A loop tyrosine, set among other aromatic side chains and near a cysteine-bearing loop, marked the site addressed here on the cytochrome b5 heme-binding domain of human neuferricin. The binder was an antibody Fv, numbered sequentially along each chain. All structures and effects on binding described here were predicted by computation, and none was measured.

Target sequence: FRLFIPEELSRYRGGPGDPGLYLALLGRVYDVSSGRRHYEPGSHYSGFAGRDASRAFVTGDCSEAGLVDDVSDLSAAEMLTLHNWLSFYEKNYVCVGRVT

Starting Fv: VH: QVQLVQSGAEVKKPGSSVKVSCKASGGTFSTYTISWVRQAPGQGLEYLGEVVPSRGTANYNKKFKGRVTITADKSTSTAYMELSSLRSEDTAVYYCARNNPRRRSSGTYFAYWGQGTMVTVSS VL: DVVMTQSPLSLPVTLGQPASISCRSSQSELPELDLLLTNWFQQRPGQSPRRLIYKGSNRDSGVPDRFSGSGSGTDFTLKISRVEAEDVGVYYCMQSLPGKYTFGQGTKLEIK

The predicted pose of the binder on its target:
Amino acid sequence: FRLFIPEELSRYRGGPGDPGLYLALLGRVYDVSSGRRHYEPGSHYSGFAGRDASRAFVTGDCSEAGLVDDVSDLSAAEMLTLHNWLSFYEKNYVCVGRVT
Amino acid sequence: QVQLVQSGAEVKKPGSSVKVSCKASGGTFSTYTISWVRQAPGQGLEYLGEVVPSRGTANYNKKFKGRVTITADKSTSTAYMELSSLRSEDTAVYYCARNNPRRRSSGTYFAYWGQGTMVTVSS
Amino acid sequence: DVVMTQSPLSLPVTLGQPASISCRSSQSELPELDLLLTNWFQQRPGQSPRRLIYKGSNRDSGVPDRFSGSGSGTDFTLKISRVEAEDVGVYYCMQSLPGKYTFGQGTKLEIK
């Protein structure tokens, strides 16, 4: 169980020479290597790798400005949706740490 | 109202460069993303890249890496797209479009489009 | 790379009849997220594109209620319940995946 700063997490994009393939949701870091076909470079969700883009999972804004973890202005219903996404990752992937 | 007004049509020779401007009005320029999309005659839409004016950071379609530079000037609320080493297949209408990262109610992607800038590359 | 495939590419329709355009993603593991990222655009002849549908099913401001969007799995659909003359143009789906924005090839809607 590790603590990651955002810069360190950004190295885990599953590319050549990368230390792994991770993403974070609500500050929890998941090893998504068992779903590599979905998260590896060039794949459908590769842009979520190496970051905490919690906000985008409810806003649908996947620009660089939207791929952020700021959830401070989300409604209660939006936060419930995020917790449902968190439950999905908790069931399907191993939590390996948190973002600080 | 958000408006995006682009610079005028250009005729260029192969091997040269073109720089298209996109002036934004309405809303806060520094908080949204300006994207660039092109359309060759009779063809579909193709994404080039984008810039976040508040951060000056840009993201590019890999197809155009090394040839496209996208920038923003907050003082004039203007984004720029420069395409270098022009080829005849770069002949297209170039659009800027704005993401609105505002609340969830209006969506984000390409809600507002510029009028387009025709760039013709001919020998 | 991810591809969005539209069907049909050419759609001749009689005035007043319904029209349906589908768009498919090459794969989807999170269908609710893919729908959230799906948008539809209309380009009338000689005009800039205009957004019709965002977040899969939400009409943009000023878009008539005869336009609707939906999705199931990797299949995303734009429907026009009763085609009018002003609906002539090319329709594009787009998914706004992080770091890549993928447009379909377009569907040209024409009046028979």

In the starting model, light-chain L30, L33 and D34 of CDR-L1 surrounded target Y45, with the leucines extending over target F48, F57, W85 and F88. Both chains met the target loop from G60 to S63, and heavy-chain R104 formed salt bridges with target D73 and E78. Each variant was made from, and compared with, the best design so far, termed the reference.

The first variant carried light-chain L37->Y in CDR-L1, where the leucine had rested against target G60 and C62. It scored level with the reference and was not kept. The tyrosine preserved both contacts, reached target F48 and hydrogen-bonded to the backbone of A56. Elsewhere, light-chain E29 lost its hydrogen bond to target H38, which may have offset the gains.

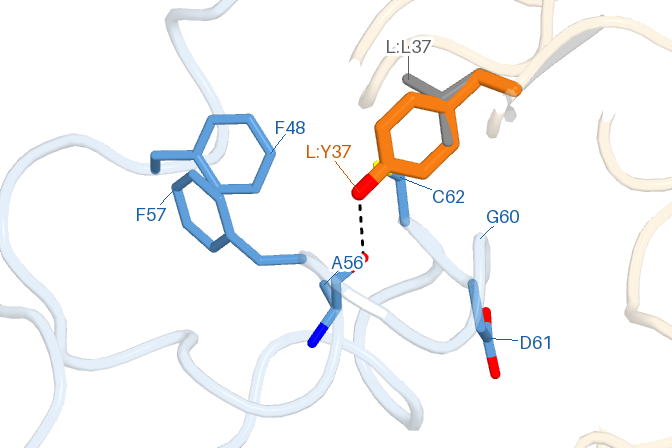
Light-chain L37->Y is shown near target F48, A56 and G60 to C62, with the old side chain gray, the new one orange and target residues blue. These views use one predicted model apiece and draw its polar contacts as dashes; the text follows the consensus of the predictions, so the two can differ.

Heavy-chain T108->V + light-chain L37->Y altered a CDR-H3 threonine lying against target D61 and the leucine beside target G60 and C62. The pair scored above the reference and replaced it. The valine stayed on D61, while the tyrosine covered G60 and C62 and again bonded to the A56 backbone. Since the tyrosine alone had made no difference, the benefit probably came from the less polar valine or from the two together; valine was not tested alone.

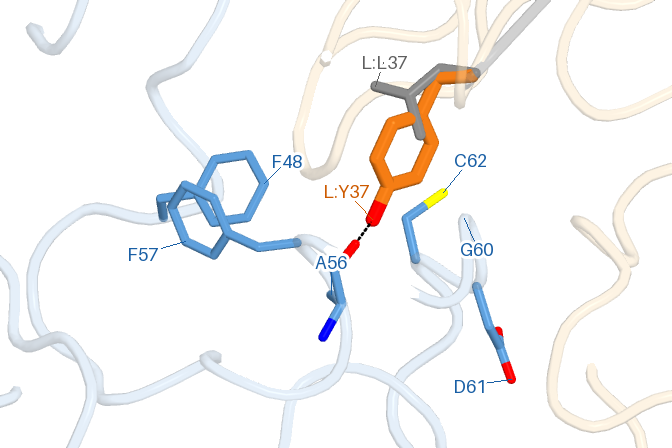
The light-chain L37->Y mutation of the pair is shown with target F48, A56, F57 and G60 to C62.

In CDR-L3, light-chain P98->T replaced a proline that touched target G47, F48, C62 and L67. This variant scored above the reference and was carried forward. The threonine traded those contacts for target H44, while light-chain L97 reached target F48 and light-chain Y37 gained a hydrogen bond to the target D61 backbone. Removing the proline constraint may have let neighbouring residues settle more favourably.

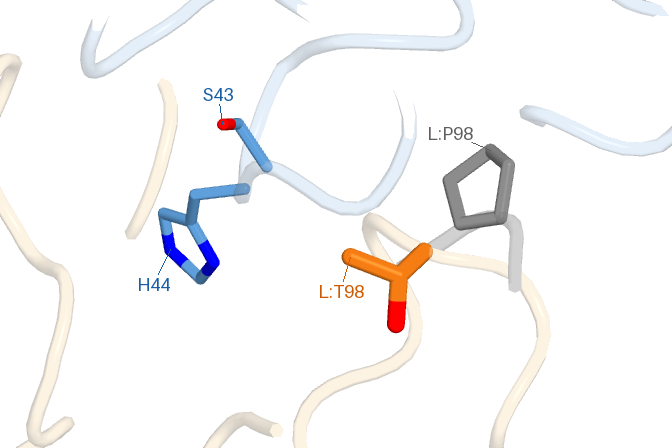
Light-chain P98->T is shown beside target S43 and H44, with the earlier binder superimposed on the new pose.

Heavy-chain R102->D + light-chain E29->Q changed an arginine that contacted target A65 and bonded to its backbone, and a glutamate that lay against target H38 and Y45. The variant scored about the same as the reference, which was retained. The aspartate made no stable contact, whereas the glutamine hydrogen-bonded to target H38 and touched H44 and Y45. Opposing effects could have cancelled, but the pair did not separate them.

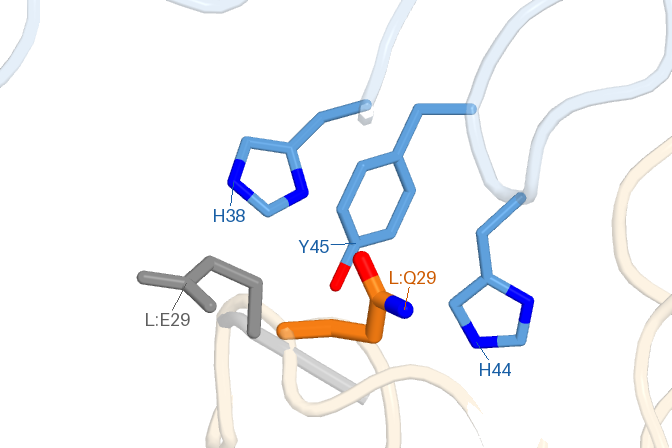
Light-chain E29->Q is shown with target H38, H44 and Y45.

Heavy-chain R103->S removed a CDR-H3 arginine that had no persistent contact with the target. Scoring slightly above the reference, it became the new one. The serine was equally unengaged, so contacts did not explain the small gain. Less crowding of positive charge in a run of three arginines was one possibility.

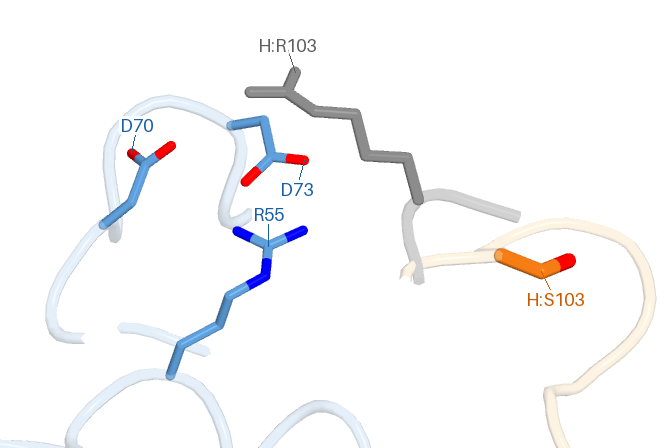
Heavy-chain R103->S is shown with target R55, D70 and D73.

Light-chain K100->L replaced a CDR-L3 lysine that, in the current reference, also lacked a steady partner on the target. It scored below the reference and was discarded. The leucine found no partner either. Although the heavy chain gained contacts, light-chain L97 left target F48 and light-chain T98 left target H44, suggesting that a hydrophobic residue here unsettled the loop.

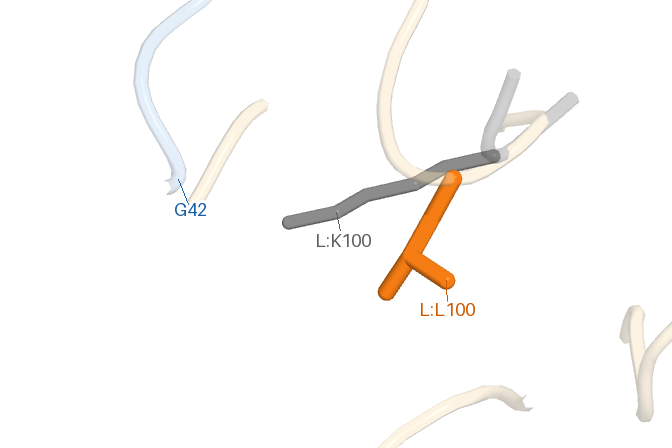
Light-chain K100->L is shown near target G42.

Heavy-chain R102->V exchanged an arginine that by now formed a salt bridge with target D70, touched A65 and bonded to its backbone, and used its own backbone to bond to D61. It also lay near the like charge of target R55. The variant scored below the reference and was dropped. Valine held none of these contacts, and its short, branched side chain was presumably unsuited to reaching this polar surface.

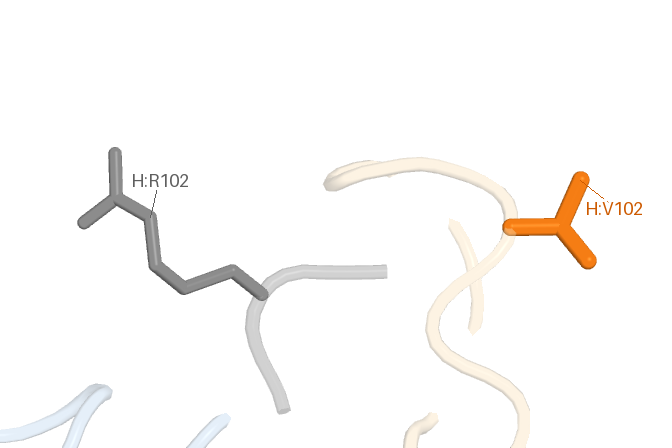
Heavy-chain R102->V is shown with the earlier binder superimposed on the new pose and no target residue near enough to draw.

Light-chain L30->I concerned the leucine that sat against target Y45, W85 and F88 and hydrogen-bonded through its backbone to Y45. The result fell far below the reference, and leucine was retained. Isoleucine kept the same partners, so the local contacts did not account for the drop. Branching nearer the backbone may have impaired the fit among the rings, and heavy-chain R102 also lost its hold on target A65.

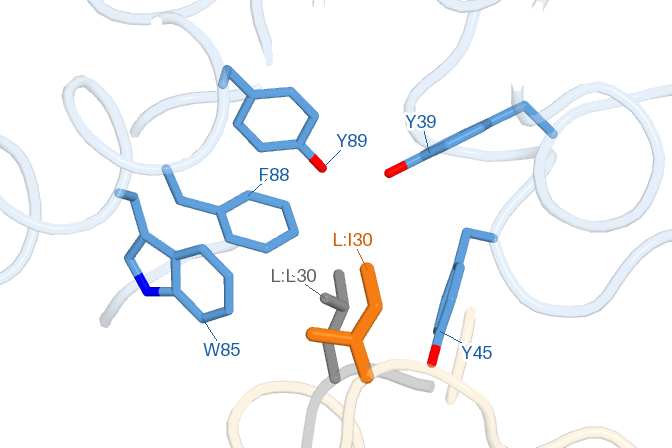
Light-chain L30->I is shown among target Y39, Y45, W85, F88 and Y89.

Light-chain E29->S shortened the glutamate that touched target H38 and Y45 and bonded through its backbone to Y45. It scored on a par with the reference and was not adopted. Serine preserved the backbone bond and added a hydrogen bond to H38, suggesting that neither the charge nor the length of the glutamate was essential.

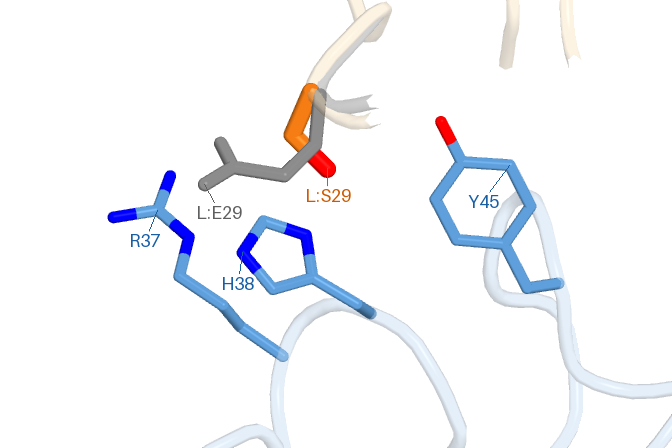
Light-chain E29->S is shown with target R37, H38 and Y45.

Light-chain S96->P replaced a CDR-L3 serine that only grazed target C62. This variant scored above the reference and took its place. The proline sat directly against C62, although heavy-chain Y109 lost contact with target D61 and light-chain L97 with target F48. The ring probably offered the cysteine a better nonpolar surface and may also have stiffened the loop.

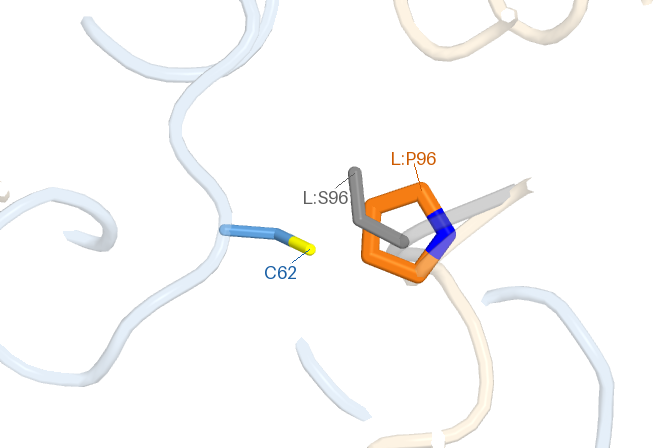
Light-chain S96->P is shown beside target C62.

Light-chain L30->F put an aromatic ring in place of the leucine contacting target Y45, W85 and F88. It scored below the reference and was set aside. Phenylalanine maintained those contacts and the backbone hydrogen bond, and light-chain E29 gained a salt bridge with target R37. As with isoleucine, the contacts gave no explanation, and a preference for the shape of leucine seemed likely.

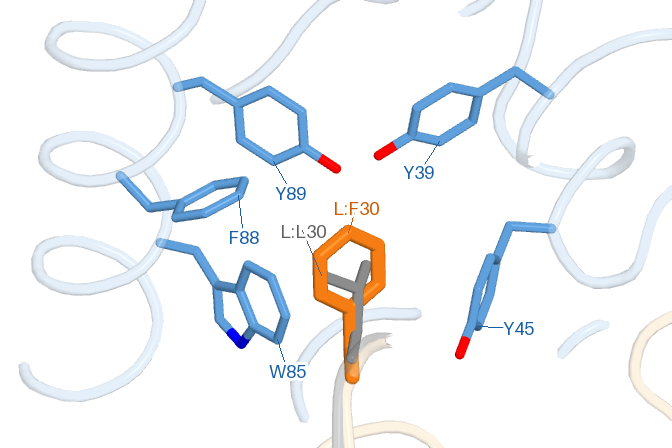
Light-chain L30->F is shown among target Y39, Y45, W85, F88 and Y89.

Heavy-chain R102->Q neutralised the arginine that engaged target D61, A65 and D70. The variant scored about even with the reference, so arginine stayed. Glutamine gave up the D70 salt bridge and the bond to the A65 backbone, but still touched A65 and bonded through its own backbone to D61, without placing a like charge near target R55. Set beside valine, it suggested that a long polar side chain mattered more than charge.

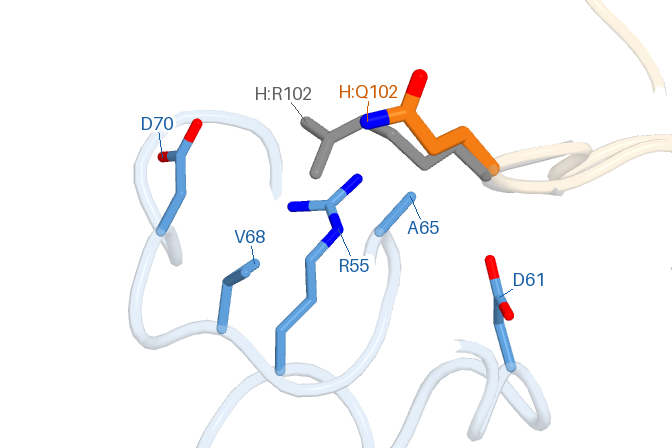
Heavy-chain R102->Q is shown with target R55, D61, A65, V68 and D70.

Light-chain Y37->L restored the starting residue where tyrosine now lay along target G60 to C62 and hydrogen-bonded to the backbones of A56, D61 and C62. It scored far below the reference and was not kept. Leucine still touched G60 and C62 but made none of those bonds, and heavy-chain R102 lost target A65. Tyrosine, neutral when first introduced, had apparently become important as the surrounding mutations accumulated.

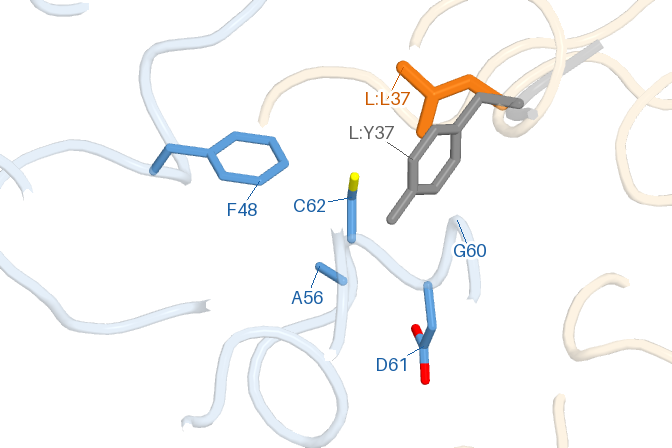
Light-chain Y37->L is shown with target F48, A56 and G60 to C62.

Light-chain Q27->Y enlarged a CDR-L1 glutamine that touched target H44 and bonded to its backbone. The variant scored much like the reference, which remained in place. Tyrosine stayed against H44, reached target R37 and hydrogen-bonded to R37 and H38. These interactions may merely have compensated for the lost bond to H44.

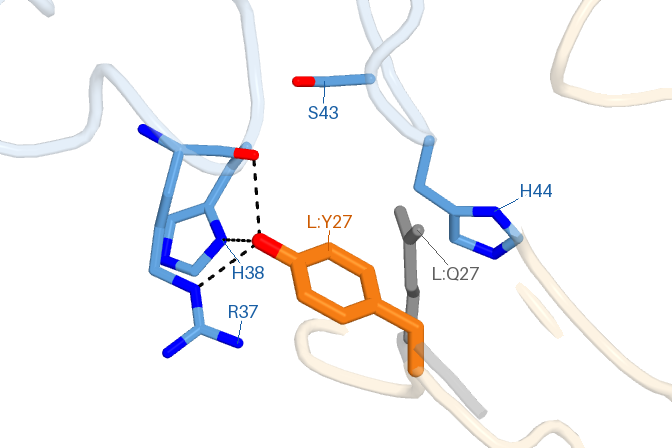
Light-chain Q27->Y is shown with target R37, H38, S43 and H44.

The best design combined heavy-chain R103->S + T108->V with light-chain L37->Y + S96->P + P98->T. It scored far above the starting Fv, and its interface was predicted with confidence.

Final Fv: VH: QVQLVQSGAEVKKPGSSVKVSCKASGGTFSTYTISWVRQAPGQGLEYLGEVVPSRGTANYNKKFKGRVTITADKSTSTAYMELSSLRSEDTAVYYCARNNPRSRSSGVYFAYWGQGTMVTVSS VL: DVVMTQSPLSLPVTLGQPASISCRSSQSELPELDLLYTNWFQQRPGQSPRRLIYKGSNRDSGVPDRFSGSGSGTDFTLKISRVEAEDVGVYYCMQPLTGKYTFGQGTKLEIK

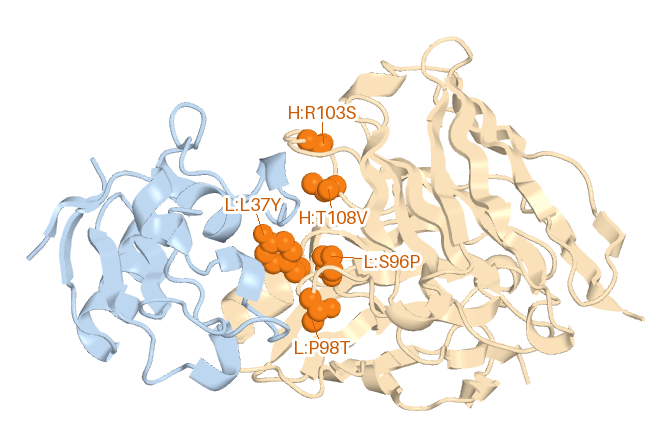
The whole final complex is shown with the target pale blue, the binder pale orange and side chains that differ from the start as orange spheres.

Overall, the predictions favoured a binder that engaged both the aromatic patch around target Y45 and the loop around target C62. The patch was covered by light-chain L30 and L33, with light-chain D34 hydrogen-bonding to target H44 and Y45; of these three, only position 30 was varied, and leucine was preferred. The loop was best served by a tyrosine at light-chain 37 bonding to the target backbone, together with compact nonpolar residues at light-chain 96 (proline) and heavy-chain 108 (valine). A long polar side chain suited heavy-chain 102, while the unvaried heavy-chain R104 paired with target D73 and E78. Light-chain 27 and 29 tolerated the polar replacements tried, but new hydrogen bonds there brought no predicted gain in binding. The predictions disfavoured isoleucine or phenylalanine at light-chain 30, a return to leucine at light-chain 37, proline rather than threonine at light-chain 98, leucine at light-chain 100 and valine at heavy-chain 102.